# Editing a nanobody against SecB

The surface this nanobody covers lies on the protein-export protein SecB from Alphaproteobacteria, where β-strands run alongside helices. The starting design reaches it mainly through its three binding loops, CDR1, CDR2 and CDR3.

Target sequence: MTEDEIVSETPNAAATGNSPKPQEINSTSLIINGQYIKELSFEVPNAPKIFQDLSKATPDIKINVDVQAKNIVENSYEVFLEISANCNVNNEQAFVLDLIYAGVFTLNINSSMLQPTLLVECPKMLFPFARNIIADISRDGGFPPIMLAPVDFDKMYNKEIDKSETGGSKD

Starting nanobody: EVQLVESGGGLVQPGGSLRLSCVGSGRFYRFSVAGWYRQAPGQEPEFLARIISGIITNYADSVKGRFTISRDLAKSTVYLQMDYLKPEDTAVYYCNARRRATGEEAWGQGTQVTVSS

Co-folded model of the target and the binder:
Amino acid sequence: MTEDEIVSETPNAAATGNSPKPQEINSTSLIINGQYIKELSFEVPNAPKIFQDLSKATPDIKINVDVQAKNIVENSYEVFLEISANCNVNNEQAFVLDLIYAGVFTLNINSSMLQPTLLVECPKMLFPFARNIIADISRDGGFPPIMLAPVDFDKMYNKEIDKSETGGSKD
Amino acid sequence: EVQLVESGGGLVQPGGSLRLSCVGSGRFYRFSVAGWYRQAPGQEPEFLARIISGIITNYADSVKGRFTISRDLAKSTVYLQMDYLKPEDTAVYYCNARRRATGEEAWGQGTQVTVSS
């Protein structure tokens, strides 16, 4: 993965004007002002008995990922990466994990790119940190670490846009 | 279990304004979609506005420019600001929330809005 992809999009402007030797700079910018755990909970409601069952059965883990964003002030946004993990063994609950990992981003970008940047690019940047937090807390909680697979944030975003554009059911 | 409670309805004169609130309990802030619908007696429910992921907004043509949806994630609240109200806006207004990953959906009990001179 290269970070240079964004920089390579600083094209020279069309030389139609009378402007002196301009260096035209791509107006796109994204700054991560900070990132933090907004919420973290981890519960093992059937401990210690559930640990006996771990050696005998394969855990069933269901992961849900969602993204939210809100405007803080002009060009500054808080992005939330919401992850829940529910693990069952033999139809008994082994653990419940909830994480909201957040970041504050300052954007100087085309308004048409605002939504995909907030709901695709920003969560991509937050995801590795959230993945590590979840692996660590599950391991510390007495379970094999949960290693989250990559999330396709583009697919998540486009699915919501497609539903919105088809007029959605009122049901 | 998720419950949604609407408030802010009432009687208002034509041209007036109201702000509806919908407060969620439980896991409301974990829903990816929230919206407003209304239903007048004997009519089908009408979609009004939707907010997706806290940032994407959609409006029905009948209310575009007059109604504004917003969300306060910290307070688990969705708002509908209604301006330039008309007698045709008289209805029971419902909020709705949906989590796209699980399909979990909740509806409020509704709040009456009456626009009359």

All structures and outcomes here come from computer prediction, and none has been tested by experiment. Residues are numbered sequentially along each chain, not by an antibody scheme. Each variant is built on the running best, and its edits carry forward only if it outperforms that design.

## I56Y

Problem: How does a tyrosine at CDR2 position 56 fare?

Solution: I56Y is inferior by the score. Ile56 rests against SecB's helical Gln115, Leu119 and Tyr157, while the variant cannot be placed reliably. This largely nonpolar site may lack room for a ring.

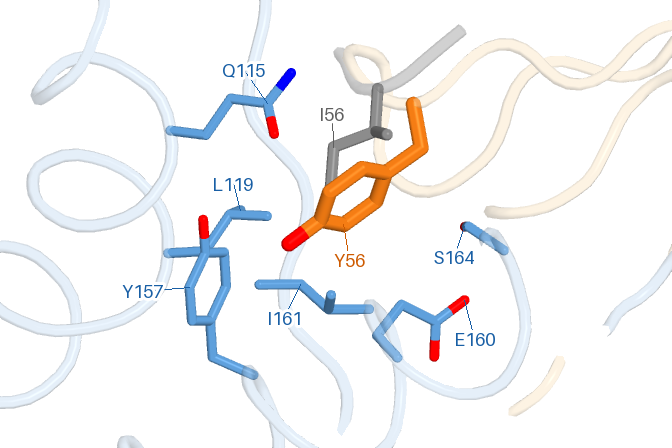
I56Y near SecB's Gln115, Leu119 and Tyr157, with the old side chain gray, the new one orange and target residues blue. Throughout, dashed lines are the polar contacts of just the one model drawn; some don't hold up in repeat predictions, and the text doesn't count them.

## F31Y+R100Y

Problem: What comes of tyrosines at position 31 in CDR1 and position 100 in CDR3?

Solution: The pair underperforms in silico, and its pose is uncertain. Before the edits, Phe31 hydrogen-bonds through its backbone to SecB's Gln68, and Arg100 forms salt bridges with SecB's Asp66 and Glu160. Losing that positive charge is a plausible cost, though neither edit is isolated.

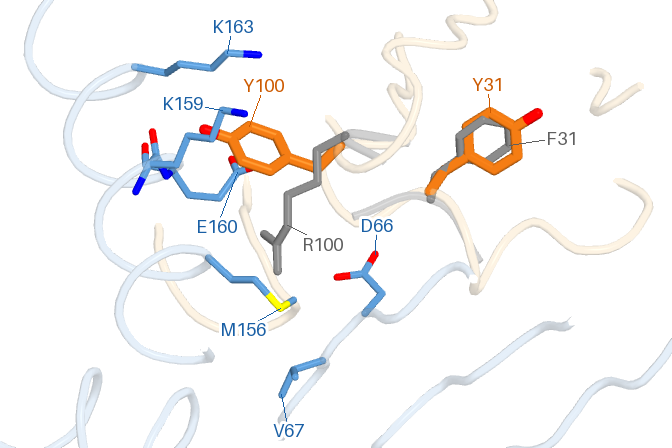
F31Y+R100Y overlaid on the earlier pose, with SecB's Asp66, Glu160 and Lys163.

## R99A

Problem: What happens when Arg99 in CDR3 shrinks to alanine?

Solution: R99A is inferior to the running best, and no dependable pose emerges. Arg99 has no consistent partner on SecB in the starting design, so the contacts do not explain this result.

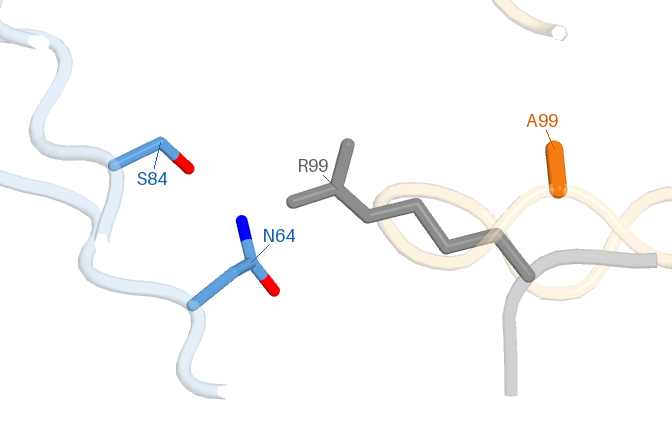
R99A with SecB's Asn64 and Ser84.

## S53N+R99S

Problem: How does asparagine at CDR2 position 53 do alongside serine at CDR3 position 99?

Solution: This variant is far inferior by the score and has no trustworthy placement. Ser53 hydrogen-bonds to the backbone of SecB's Val67, pairs backbone to backbone with its Ala69 and touches its Leu119. Asparagine may crowd that close fit, but removing Arg99, unfavorable even alone, could contribute.

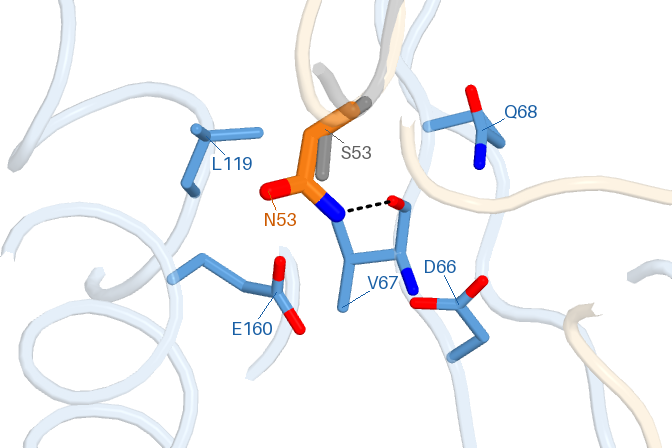
S53N beside SecB's Val67, Gln68 and Leu119.

## S32N+I52Y

Problem: What follows from larger side chains at position 32 in CDR1 and position 52 in CDR2?

Solution: Together they underperform in silico. Ser32 grazes SecB's Asp66 and Gln68, and Ile52 lies against its Glu160. Either replacement might be too bulky, but the variant's pose is too uncertain to tell.

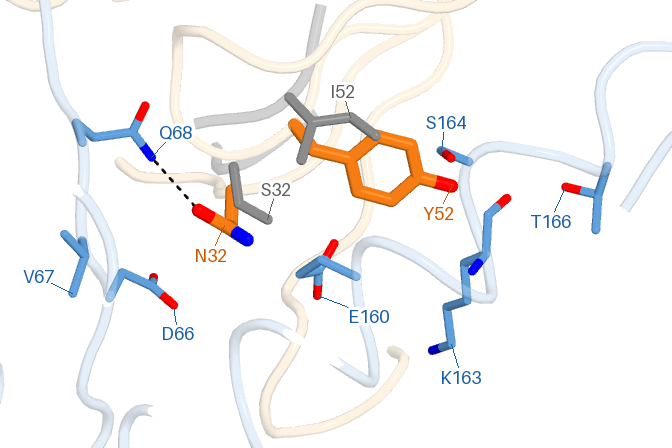
S32N+I52Y with SecB's Asp66, Gln68 and Glu160.

## I55T

Problem: What does threonine do in place of Ile55 in CDR2?

Solution: I55T outperforms the starting design in silico and becomes the running best. Ile55 nestles among SecB's Ala69, Tyr77, Leu118 and Leu119. The smaller, more polar Thr55 instead rests on SecB's Gln115 and hydrogen-bonds to it through the backbone.

The pose shifts too. The binder's Arg27 gains a salt bridge with SecB's Glu39, while its Tyr29 backbone and Ser32 engage SecB's Gln68. Phe31 loses its bond to Gln68, framework Leu73 leaves SecB's Phe80, and the binder's Arg98 escapes the like charge of SecB's Lys163. The benefit probably comes from this reseating as a whole.

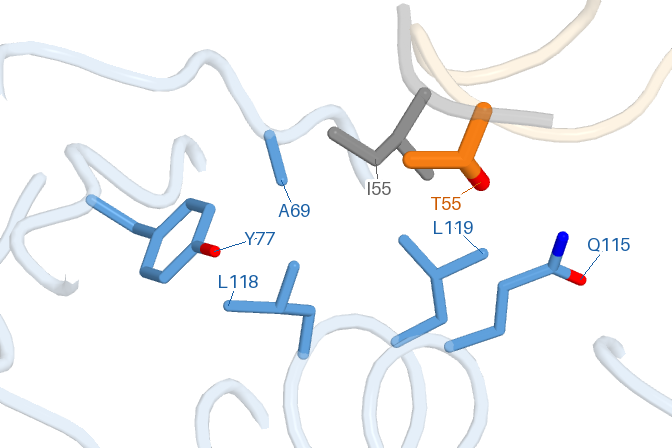
I55T among SecB's Ala69, Tyr77, Gln115, Leu118 and Leu119.

## I52T+R98A

Problem: How does threonine at CDR2 position 52 combine with alanine at CDR3 position 98?

Solution: The combination underperforms by a wide margin and cannot be positioned with confidence. In the running best, Ile52 leans on SecB's Glu160 and Arg98 forms a salt bridge with its Asp171. The edits remove nonpolar bulk and a charge at once, so either could be responsible.

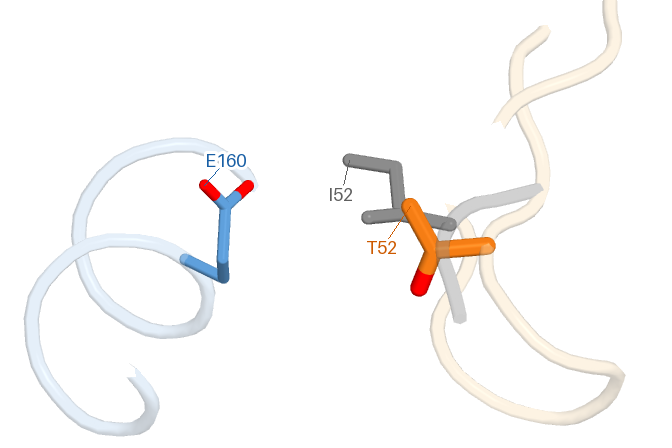
I52T overlaid on the earlier pose, next to SecB's Glu160.

## G54E

Problem: What happens when Gly54 in CDR2 becomes glutamate?

Solution: G54E is inferior by the score. Gly54 only brushes SecB's Ala69, whereas Glu54 meets its Val96 in a different pose. The original arrangement may leave little space for a side chain, or need glycine's backbone flexibility.

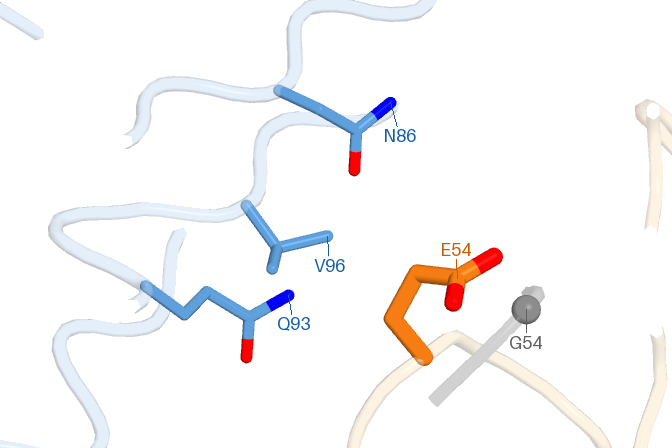
G54E with SecB's Asn86, Gln93 and Val96, the old binder overlaid on the variant's pose.

## F31Y+S53P

Problem: How does tyrosine at CDR1 position 31 fare with proline at CDR2 position 53?

Solution: The variant is far inferior to the running best. Position 31 skims SecB's Gln68 with either ring. Pro53 touches SecB's Gln68 and Leu119 but lacks serine's hydrogen bonds to Val67 and Ala69. Proline has neither a hydroxyl nor a backbone NH, making it the likelier cause.

Its neighbors rearrange as well. Gly54 takes over the bond to SecB's Gln115 from Thr55, and Ile56 trades SecB's Leu119 for Ser164.

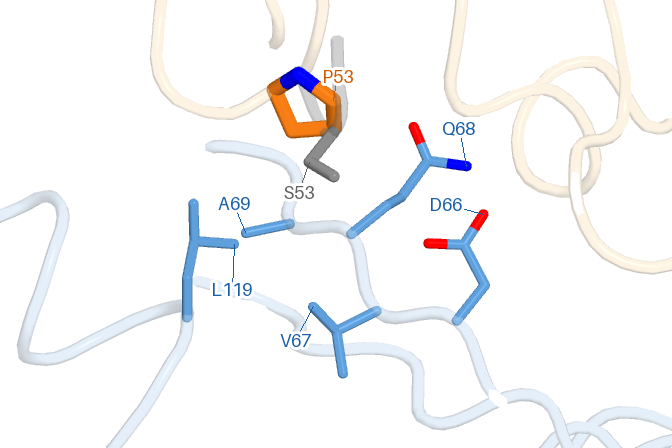
S53P with SecB's Val67, Gln68, Ala69 and Leu119.

## S32H+G54N

Problem: What do histidine at CDR1 position 32 and asparagine at CDR2 position 54 bring?

Solution: In silico the pair underperforms heavily, with no reliable pose. In the running best, Ser32 hydrogen-bonds to SecB's Asp66 and rests on its Gln68, while Gly54 sits near its Ala69. Both edits add bulk along the same strand, so crowding is a reasonable guess.

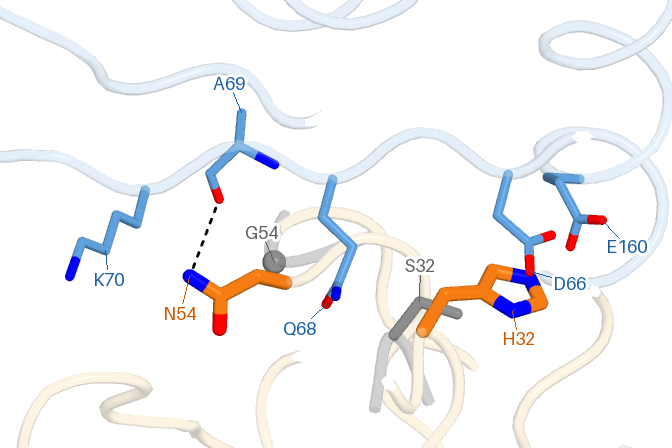
S32H+G54N with SecB's Asp66, Gln68 and Ala69.

## T55L+I56P

Problem: How do leucine and proline do at CDR2 positions 55 and 56?

Solution: By the score they are far inferior, and the placement is unresolved. Thr55 engages SecB's Gln115, and Ile56 lies against its Leu119, Tyr157 and Ile161. Proline may bend the loop and shorten its reach into this hydrophobic patch, and leucine's own effect cannot be separated.

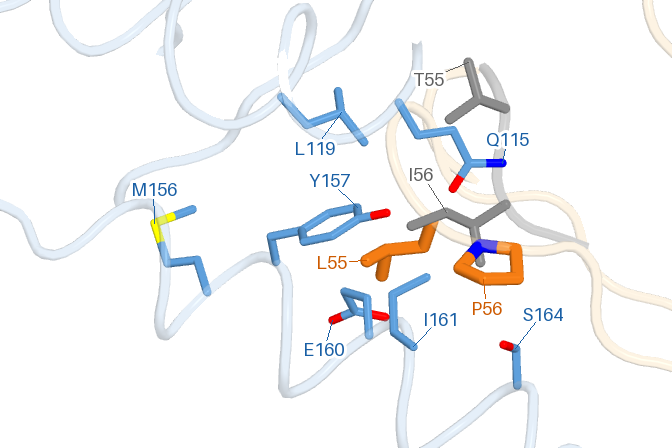
T55L+I56P overlaid on the earlier pose, with SecB's Gln115, Leu119, Tyr157 and Ile161.

## S32T+R99E

Problem: What results from threonine at CDR1 position 32 and glutamate at CDR3 position 99?

Solution: This variant greatly underperforms the running best and lacks a credible pose. Since the shift that came with I55T, Arg99 forms salt bridges with SecB's Glu82 and Asp98, which glutamate would probably repel. Threonine's extra methyl might also disturb Ser32's fit against SecB's Asp66 and Gln68.

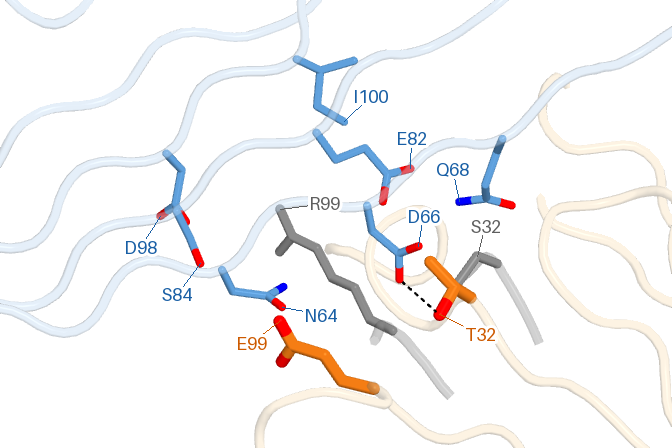
S32T+R99E with SecB's Asp66, Gln68, Glu82 and Asp98.

## R50E+I52L

Problem: Within CDR2, what is the effect of glutamate at position 50 together with leucine at position 52?

Solution: The pair is superior by the score, and both edits join the running best. Arg50 forms a salt bridge with SecB's Asp171 and a hydrogen bond to its Gly168 backbone. Glu50 gives these up and lies against SecB's Lys170, as framework Phe47 now does. Leu52 touches SecB's Glu160 more lightly than isoleucine does.

Meanwhile Ser53 gains a hydrogen bond to Glu160 and contact with SecB's Gln68. Better seating of this serine may outweigh the losses, but neither edit can be credited alone.

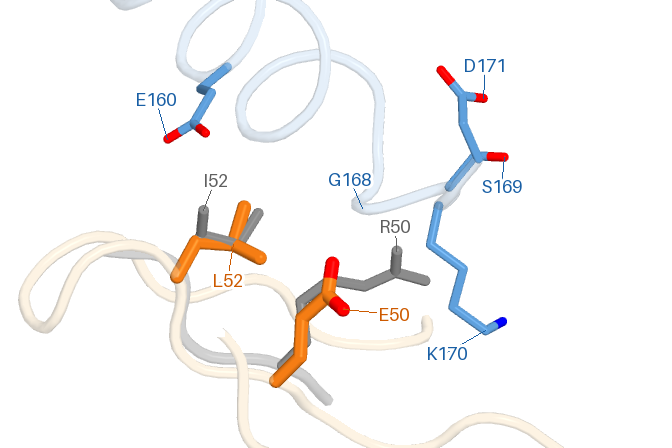
R50E+I52L with SecB's Glu160, Gly168, Lys170 and Asp171.

## G54I

Problem: How does isoleucine fare in place of Gly54 in CDR2?

Solution: G54I underperforms sharply in silico. Gly54 makes slight contact with SecB's Gln68 and Ala69. Ile54 appears in another pose, against SecB's Glu43 and Val96, with a backbone hydrogen bond to Glu43. Both a charged and a nonpolar side chain here move the binder, suggesting that the difficulty is size or backbone shape.

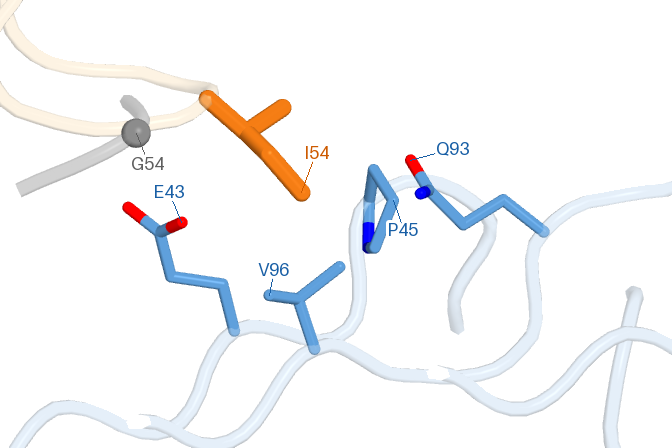
G54I with SecB's Glu43 and Val96, the old binder overlaid on the variant's pose.

## S53D+Y59T

Problem: What comes of aspartate at position 53 and threonine at position 59, both in CDR2?

Solution: The result is far inferior by the score, with no well-defined pose. Ser53 hydrogen-bonds to SecB's Val67, Ala69 and Glu160, whereas Tyr59 only grazes its Gly167 and Gly168. Aspartate would replace a hydrogen-bond donor with a negative charge beside Glu160, so it is the stronger suspect.

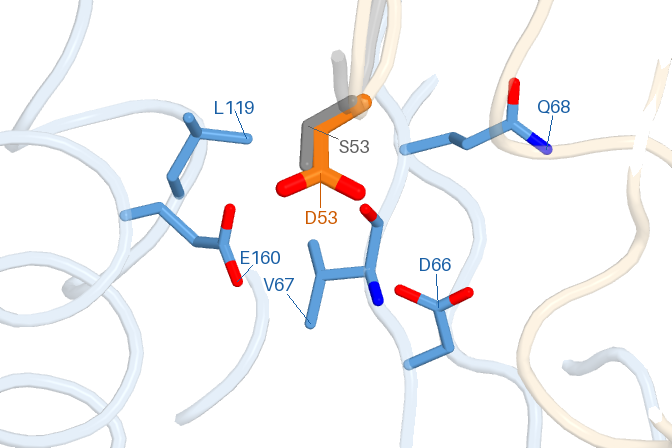
S53D with SecB's Val67, Gln68 and Glu160.

## F31Y+T55M

Problem: How does tyrosine at CDR1 position 31 do with methionine at CDR2 position 55?

Solution: This variant outperforms the running best in silico, and both edits are kept. Tyr31, like phenylalanine, hardly meets SecB's Gln68. Met55 retains the backbone bond to SecB's Gln115 and adds contact with its Ala69 and Leu118. Leu52 settles against SecB's Glu160, while Phe47 leaves its Lys170.

Flexible methionine may recover some of the nonpolar contact that Ile55 has in the starting design while preserving the newer pose. That is an inference, since the edits arrive together.

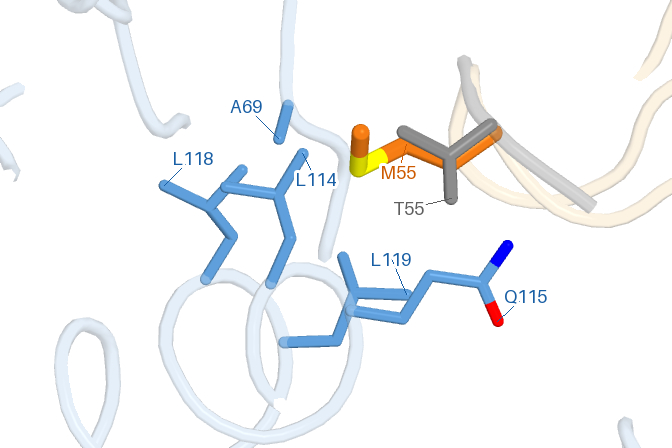
T55M with SecB's Ala69, Gln115 and Leu118.

## A101N+T102R

Problem: What do asparagine at position 101 and arginine at position 102 do to CDR3?

Solution: The variant is far inferior by the score. Ala101 sits against SecB's Glu82 and hydrogen-bonds through its backbone to SecB's Ser84, whereas Asn101 merely brushes its Asn64. Arg102 turns threonine's faint contacts into a salt bridge with SecB's Asp98, but Ser53 loses its bond to SecB's Glu160. The new charge pair apparently cannot offset a poorer fit.

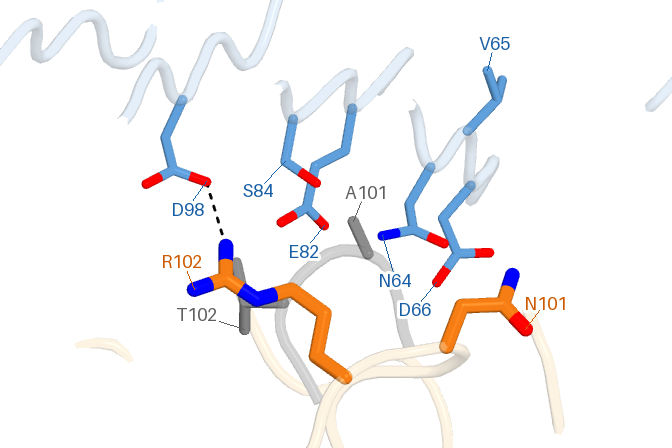
A101N+T102R with SecB's Asn64, Glu82, Ser84 and Asp98.

## The resulting design

The overall best is the F31Y+T55M variant, which differs from the start by F31Y+R50E+I52L+I55M. It is far superior to the starting design by the score, and its interface is predicted with confidence.

Final nanobody: EVQLVESGGGLVQPGGSLRLSCVGSGRFYRYSVAGWYRQAPGQEPEFLAEILSGMITNYADSVKGRFTISRDLAKSTVYLQMDYLKPEDTAVYYCNARRRATGEEAWGQGTQVTVSS

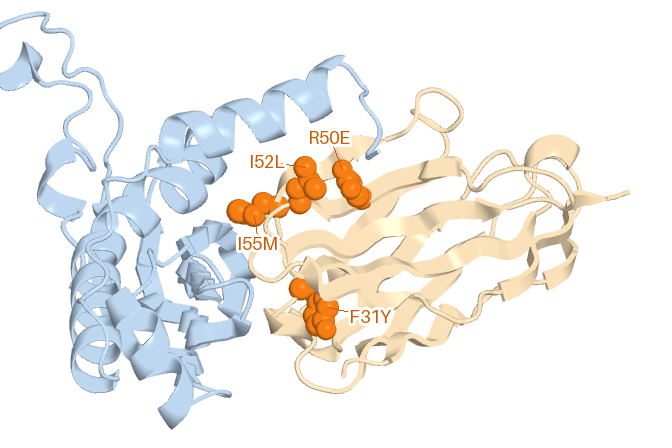
The whole final complex, with SecB pale blue, the nanobody pale orange and side chains that differ from the start as orange spheres.

## What the predictions favor

The predictions favor a CDR2 that fits closely between SecB's strand and helices. Ser53 supplies a small hydrogen-bonding side chain near SecB's Val67, Ala69 and Glu160, and position 54 does best as glycine. Nonpolar Leu52 lies against SecB's Glu160, and Ile56 covers its Leu119, Tyr157 and Ile161. At position 55, threonine and methionine both allow a backbone bond to SecB's Gln115, with methionine also reaching its Leu118.

SecB's acidic residues favor arginine partners. The binder's Arg27 and Arg30 pair with Glu39, Arg99 with Glu82, and Arg100 with Asp66 and Glu160. The binder's Tyr29 adds aromatic contact with SecB's Lys38, Glu39 and Phe80. Small side chains appear to suit binder positions 32 and 101, which lie close to the strands.

Single edits argue against tyrosine at position 56, glutamate or isoleucine at 54, and alanine at 99. Paired edits, less conclusively, argue against replacing Ser32, Ser53 or Arg100 and against proline in CDR2. An added salt bridge is not enough by itself, because the predictions favor designs that keep the surrounding hydrogen bonds and close fit intact.